Interviewer: The binder, a nanobody, covers a patch of strands, loops and a short helix near the C-terminus of serine O-acetyltransferase from Ruegeria arenilitoris.

Target: MTDAIENKSQQRPETAFRVFLDDWRRHRPSGIRVMWALSVYRFGRFAAKRQVWLFRKVLGFIYTTIQPTSALLGGLYLERSTKVGEEPHFMHGGNIQINPGSVIGNRVGIMHGVTLGTGPHRENQQRITPVIGDDCFLGCNCSILGGVTIGDRSVVSANSLVISDVPPDSVAIGVPAKVVPKTLFGATK

Starting nanobody: QVQLVESGGGSVQAGGSLRLSCAASGKTSSIYNMGWFRQAPGKEREGVAALRWSSGKTYYADSVKGRFTVSLDNAKNTVYLQMNSLKPEDTALYYCAAFVKLGPIDDYGNLGIYWGQGTQVTVSA

The two are predicted to dock like this:
């Protein structure tokens, strides 16, 4: 399961341009500020992957120069080294903080005010930052802290604090969050 | 703001029955679901059963289907959990929870939760 998440972060040069266009289309109704921040992120990753040393250094300098505008204008703190899958959807920009050690899967929706951060290690855990599965939705102002895994198709409800793993097909609610199978809300078909 | 008061816990022998009650007060119009959770010693809190406030439709965890029944008294804003054919593994601290609407409920991203204080259920072998 975790191995599949790592595979989804791989991107090819020919798909990078398509990914940029897809990001643009997905975020047009949500706001230009988030589109800017995501574009800066994608540019930063493109720059880091150049094979020619001088080209990589020049583009990297440009990225470093423009990167602060992502937080100021877009409200999205997303560093280029962060692994983000295909088709992310950042709804309503504003104070979205993503620790670079985090991994985000495909088709993840992220509301404003979401924090993916470090937290205390659990026993037998080497990670200190979250892994978010595919098709998850992270509700506004939720915090997901530490080396926890959010299973595929799960939802973290607004204002929730997640400090433990969330299985697939679940809803995490509260401070600290408690896990409820989606079946208890009638959502299982 | 929703306040929850639980009652009805106690001790019973295996095969017996208990009925838990949870009275909701405050802004009950905001409630989307009411549910029951339990936490056995050394384990994480798990969902047991839930009821949709508006329709009365019920939902159950697989471990309790056919044995537990959740119901609602609209006049008293009270949710009941009827627990039949109790087993020692049902021993836990039982919590009532209210899931309240914070916004549109399109994929459960806009829910909050209020907890009761818990009531102990002990099932002897």

How do they meet?

Designer: Every structure and binding outcome here is computed, not measured. Numbering is sequential along each chain. The nanobody's CDR3 lies across the target's Phe137, Ser157, Ile173 and Phe185, while CDR1 and CDR2 meet target residues Leu184 and Phe185.

Interviewer: What do p.Phe99Tyr and p.Leu111Phe in CDR3 do?

Designer: The design ranks far lower, with no reliable docking. Both original side chains rest on the target's Ile173 and Phe185. Extra bulk may crowd that hydrophobic patch, though the edits aren't separated.

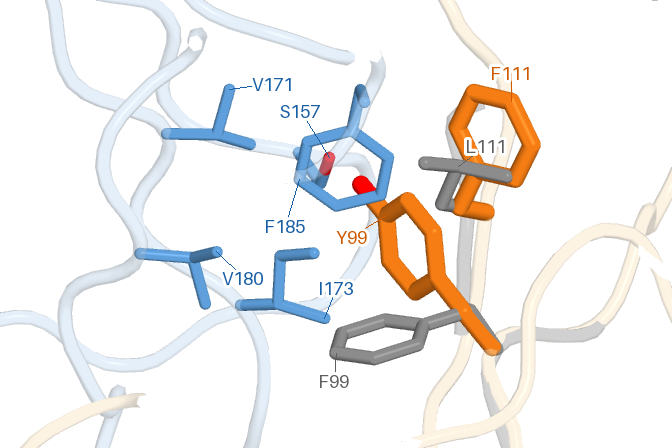
Edits p.Phe99Tyr and p.Leu111Phe overlaid on the earlier pose near Ile173 and Phe185, with old side chains gray, new ones orange and target residues blue. Each close-up shows one of several predicted models, with close polar atoms joined by dashes; only those that persist from model to model count as bonds in the text.

Interviewer: And p.Leu102Tyr with p.Gly109Tyr?

Designer: Predicted binding is about unchanged, so the starting design stays. Tyr102 settles against the target's Ala158, and Tyr109 covers its Phe137 and Val155. But binder positions 52, 108 and 109 lose hydrogen bonds to the target, perhaps offsetting that packing.

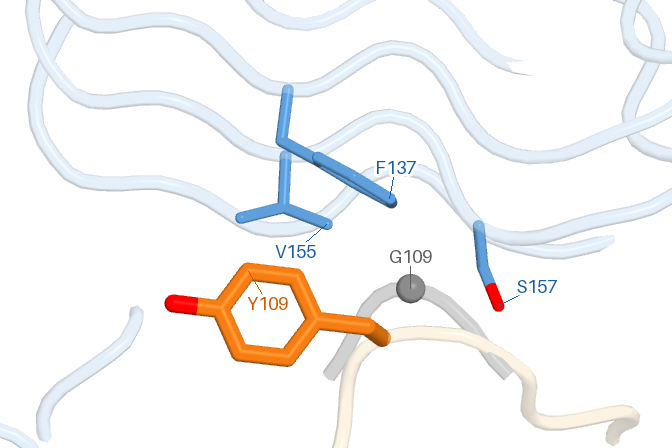
Edit p.Gly109Tyr beside target Phe137, Val155 and Ser157.

Interviewer: What about p.Asn33Gln, p.Tyr108Ile and p.Gly109Tyr?

Designer: This is a better predicted binder and becomes the best design so far. In CDR1, the longer Gln33 keeps the hydrogen bond to the target's Leu184 backbone and also reaches Phe185. Ile108 gives up tyrosine's hydrogen bond to Phe185 but packs against it and Val155. Tyr109 again covers Phe137 and Val155, now with its backbone bonded to Ser157 and Ala158. Adding packing while keeping backbone bonds may be what helps.

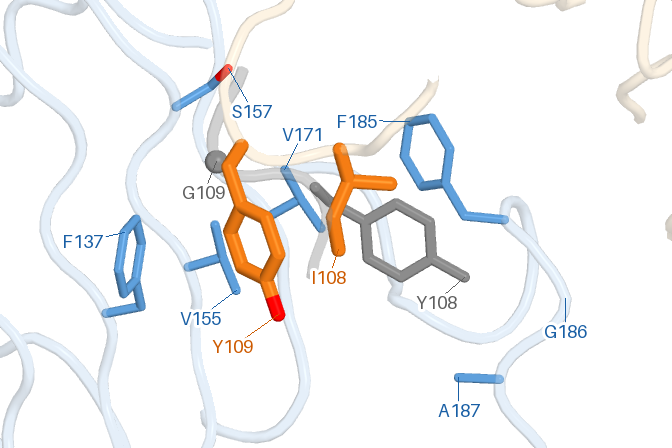
Edits p.Tyr108Ile and p.Gly109Tyr among target Phe137, Val155, Ser157 and Phe185.

Interviewer: From there, p.Ile108Tyr and p.Gly112Glu?

Designer: The design ranks about level, and neither edit is kept. The larger Tyr108 adds contact with the target's Val171 and Lys182 but loses the backbone bond to Ser157, possibly an even trade. Glu112, like glycine, only grazes target Ile173.

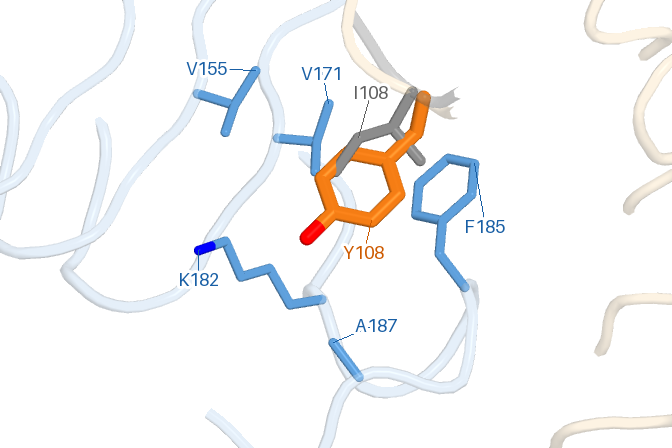
Edit p.Ile108Tyr near target Val155, Val171, Lys182 and Phe185.

Interviewer: How about p.Leu102Tyr with p.Gly112Lys?

Designer: The pair is predicted to boost binding, and both carry forward. Leu102 only brushed the target's Ala158 and Asn159, whereas the broader tyrosine ring lies against Asn159. Lys112 still hardly meets Ile173, so contacts don't explain any contribution from it.

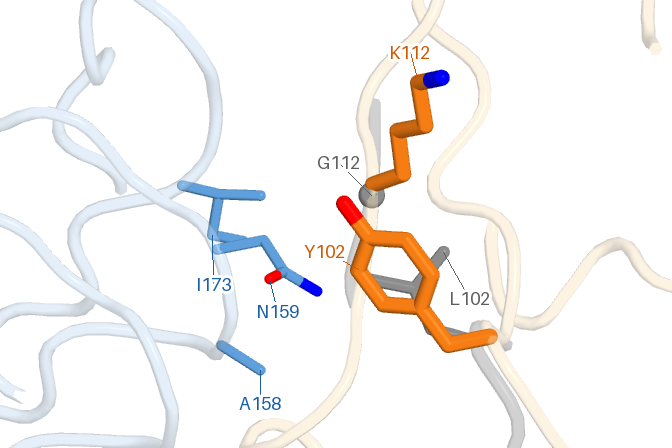
Edits p.Leu102Tyr and p.Gly112Lys with target Ala158, Asn159 and Ile173.

Interviewer: Take p.Tyr32Ile, p.Tyr109Gln, p.Lys112Tyr and p.Ile113Tyr.

Designer: They give a much poorer predicted binder, with no trustworthy pose, and are dropped. The design removes the binder's rings from target Phe185 and Phe137, and puts two bulky tyrosines near Ile173. Lost packing or crowding could be responsible.

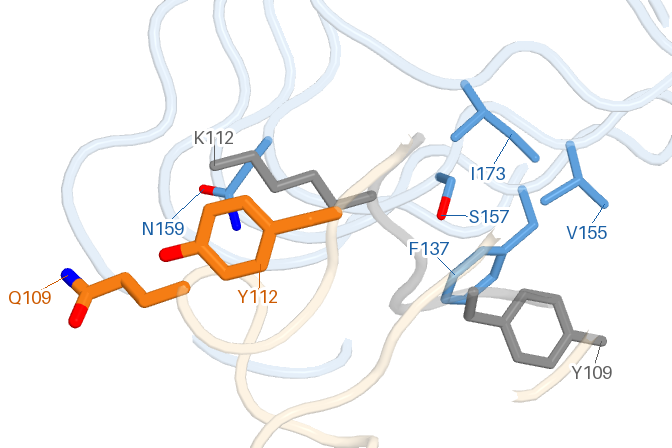
Edits p.Tyr109Gln and p.Lys112Tyr overlaid on the earlier pose near target Phe137, Val155 and Ile173.

Interviewer: What happens with p.Phe99Leu, p.Tyr102His, p.Ile108Met and p.Ile113Trp?

Designer: The ranking falls steeply, and the binder's placement is uncertain. Phe99 spanned the target's Ile173, Val180 and Phe185, which leucine may be too small to do, and tryptophan may overfill the space beside Ile173. The other edits alter the side chains meeting Asn159 and Val155, so the cause stays open.

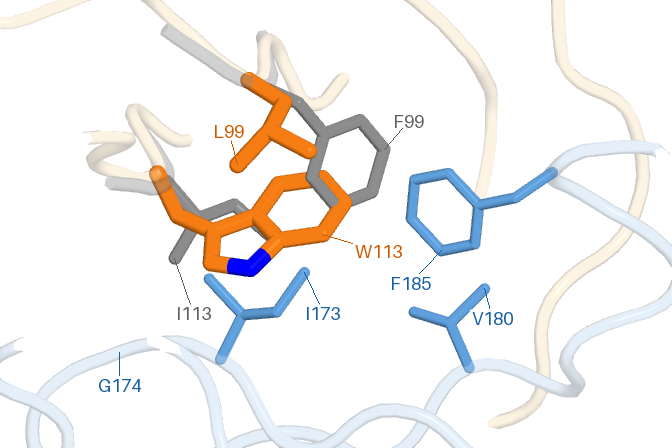
Edits p.Ile113Trp and p.Phe99Leu overlaid on the earlier pose near target Ile173, Val180 and Phe185.

Interviewer: And p.Arg52Leu, p.Tyr59His, p.Phe99Leu and p.Tyr109His?

Designer: These are predicted to diminish binding greatly, leaving no dependable pose. In CDR2, leucine cannot make Arg52's hydrogen bond to the target's Phe185 backbone, and histidine offers less surface than Tyr59 laid over Leu184 through Gly186. The side chains facing Ile173 and Phe137 shrink too, so several losses may add up.

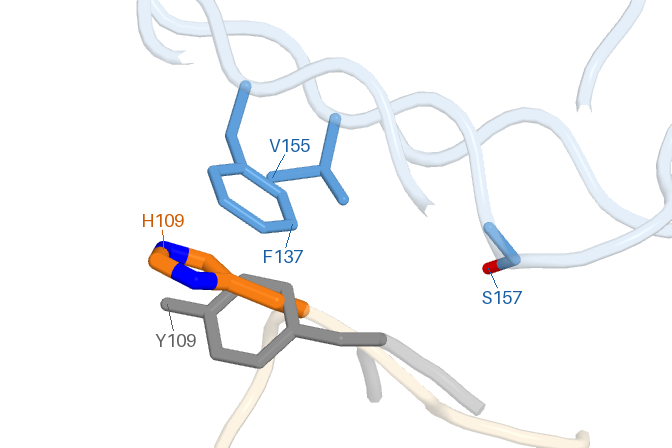
Edit p.Tyr109His with target Phe137, Val155 and Ser157.

Interviewer: How do p.Tyr32Leu, p.Arg52Phe and p.Asn110Arg fare?

Designer: The design ranks far below the best design so far and has no convincing pose. Target Phe185 loses both the Tyr32 ring and its hydrogen-bond donor, Arg52. Asn110 bonded to target Ser157 through its backbone, which arginine could also do, though its long side chain might not fit.

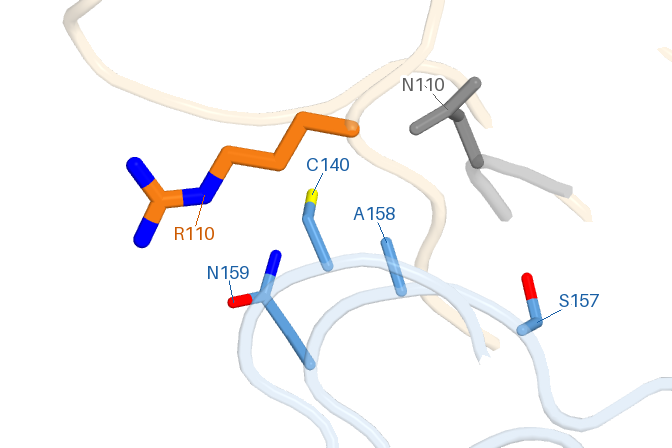
Edit p.Asn110Arg overlaid on the earlier pose near target Ser157, Ala158 and Asn159.

Interviewer: What of p.Tyr102Arg, p.Ile108Val and p.Leu111Ser?

Designer: This is a far poorer predicted binder, without a settled pose. The ring against the target's Asn159 goes, valine has less reach toward Val155, and small, polar serine replaces a leucine that covered Ile173 and Phe185. Thinner hydrophobic packing is a plausible cause.

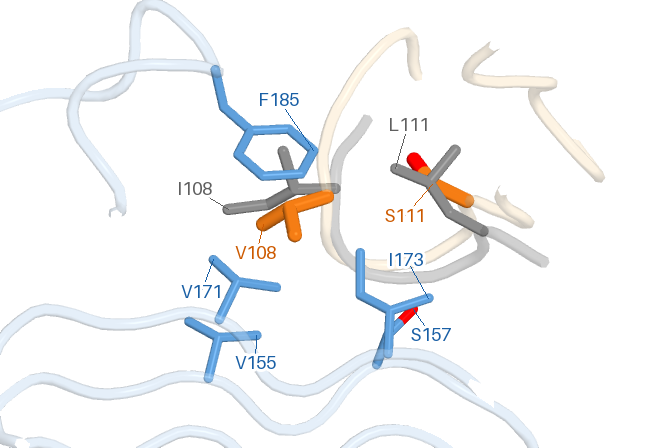
Edits p.Ile108Val and p.Leu111Ser with target Val155, Ile173 and Phe185.

Interviewer: And p.Ile108Leu with p.Leu111Gly?

Designer: Predicted binding drops sharply, and no clear pose emerges. Leucine at 108 changes only the branching, while glycine strips the side chain from target Ile173 and loosens a backbone that bonded to Ser157. That makes 111 the likelier cause, though it isn't isolated.

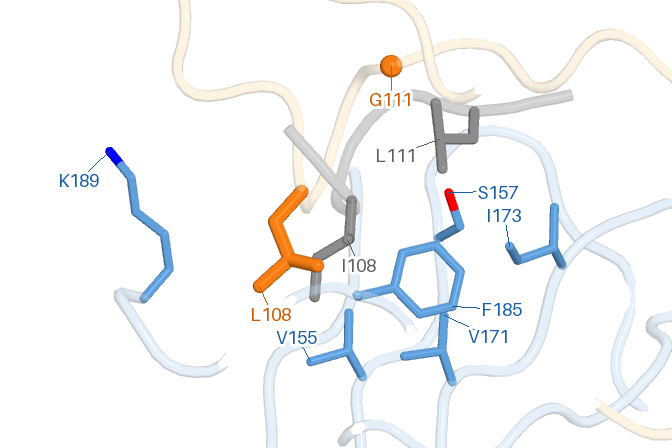
Edits p.Ile108Leu and p.Leu111Gly around target Val155, Ser157, Ile173 and Phe185.

Interviewer: Consider p.Phe99Tyr, p.Ile105Glu, p.Tyr109Arg and p.Ile113Leu.

Designer: This ranks higher and is now the best design so far. Tyr99 keeps phenylalanine's contacts, hinting that p.Leu111Phe was the trouble in the first design. Leu113 holds the target's Ile173 and adds Lys178. Arg109, whose long stem can lie against a ring, retains Phe137 and the backbone bonds, although both it and Ile108 let go of Val155. Glu105 makes no lasting target contact. The contacts don't single out a cause for the gain.

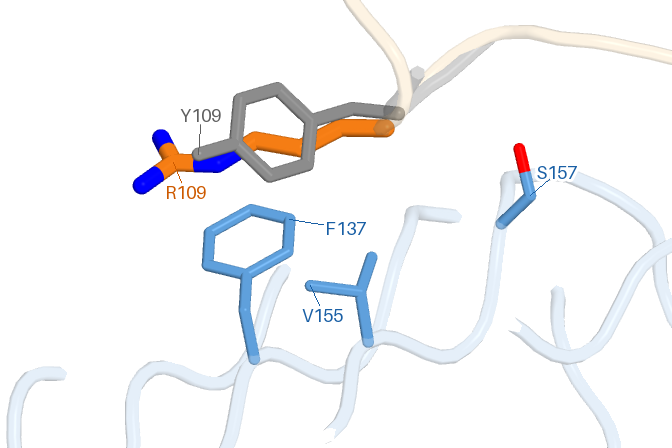
Edit p.Tyr109Arg beside target Phe137, Val155 and Ser157.

Interviewer: Building on that, p.Arg52Tyr, p.Tyr99Met and p.Leu113Tyr?

Designer: They rank far lower and are discarded. The binder docks differently: Tyr52 bonds to the backbone of target Lys182 instead of Phe185, while Met99 and Tyr113 leave Ile173 for Leu184 and Ala187, respectively. The new shapes apparently don't suit the original site.

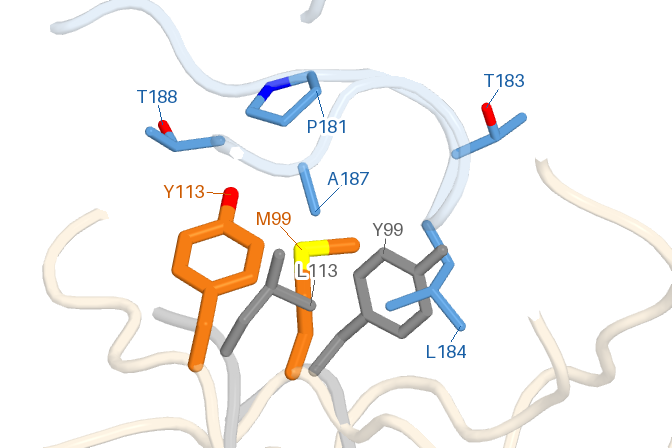
Edits p.Tyr99Met and p.Leu113Tyr, with the two binders superimposed, near target Leu184 and Ala187.

Interviewer: What do p.Ala50Leu and p.Leu111Ser do?

Designer: They are predicted to diminish binding substantially. In CDR2, Leu50 presses on target Leu184, which alanine only skimmed. Ser111 keeps its backbone bond to Ser157 but loses Ile173. The binder shifts, and although Ile108 gains Val171, Tyr32 leaves Phe185 and the Gln33 and Arg52 hydrogen bonds break. Added bulk at 50 or lost packing at 111 could drive that shift.

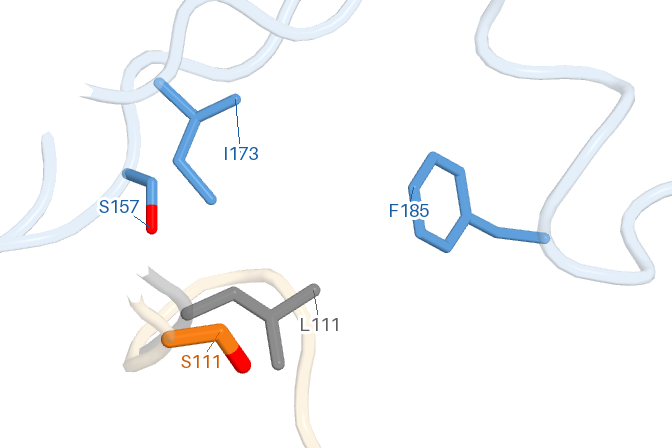
Edit p.Leu111Ser with target Ser157, Ile173 and Phe185.

Interviewer: And p.Ala50Pro with p.Tyr59Phe?

Designer: That design also ranks far lower. Pro50 contacts target Leu184 and Arg109 regains Val155, but Phe59 holds only Gly186, losing Leu184 and Phe185. Proline may distort the binder's strand, or the missing hydroxyl may change how the ring sits.

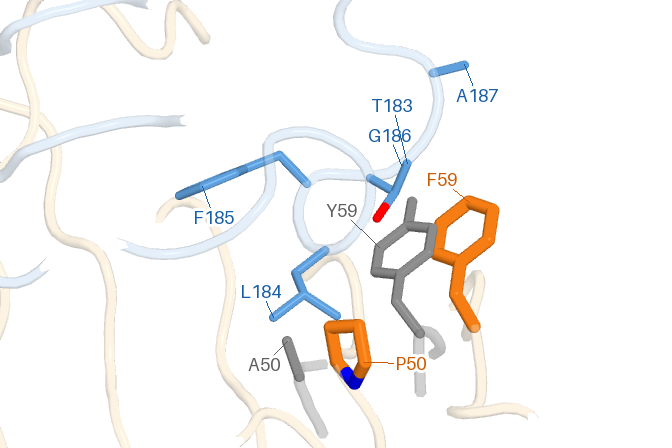
Edits p.Tyr59Phe and p.Ala50Pro near target Leu184, Phe185 and Gly186.

Interviewer: Which design is best overall?

Designer: The one carrying p.Asn33Gln, p.Phe99Tyr, p.Leu102Tyr, p.Ile105Glu, p.Tyr108Ile, p.Gly109Arg, p.Gly112Lys and p.Ile113Leu. It is a far better predicted binder than the start, with a confidently modelled interface.

Final nanobody: QVQLVESGGGSVQAGGSLRLSCAASGKTSSIYQMGWFRQAPGKEREGVAALRWSSGKTYYADSVKGRFTVSLDNAKNTVYLQMNSLKPEDTALYYCAAYVKYGPEDDIRNLKLYWGQGTQVTVSA

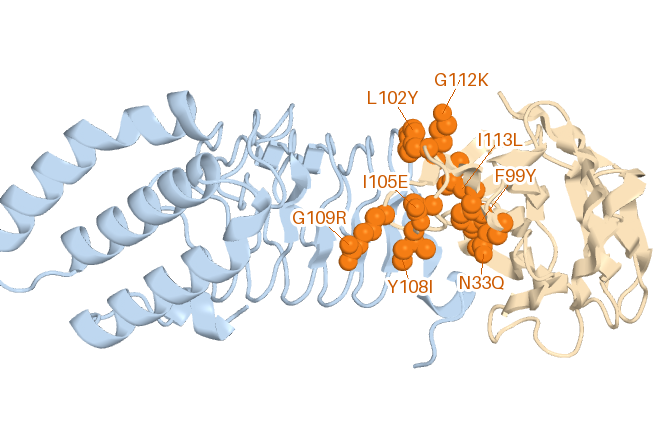
The final complex, target pale blue and binder pale orange, with side chains that differ from the start as orange spheres.

Interviewer: So what does this target want?

Designer: The predictions favor surrounding its Leu184 and Phe185 with the binder's Tyr32 and Tyr59 rings and the hydrogen-bond donors Gln33 and Arg52. Over its Ile173, they favor phenylalanine or tyrosine at binder position 99, leucine at 111, and leucine or isoleucine at 113. The backbone of binder residues 108 to 111 bonds to target Ser157, with isoleucine or tyrosine at 108, arginine or tyrosine at 109 against Phe137, and Tyr102 nearby against Asn159.

They disfavor replacing Leu111 or Arg52, shrinking 99, putting aromatics at 113 and enlarging Ala50. Those edits always came with others, so each warning is an inference.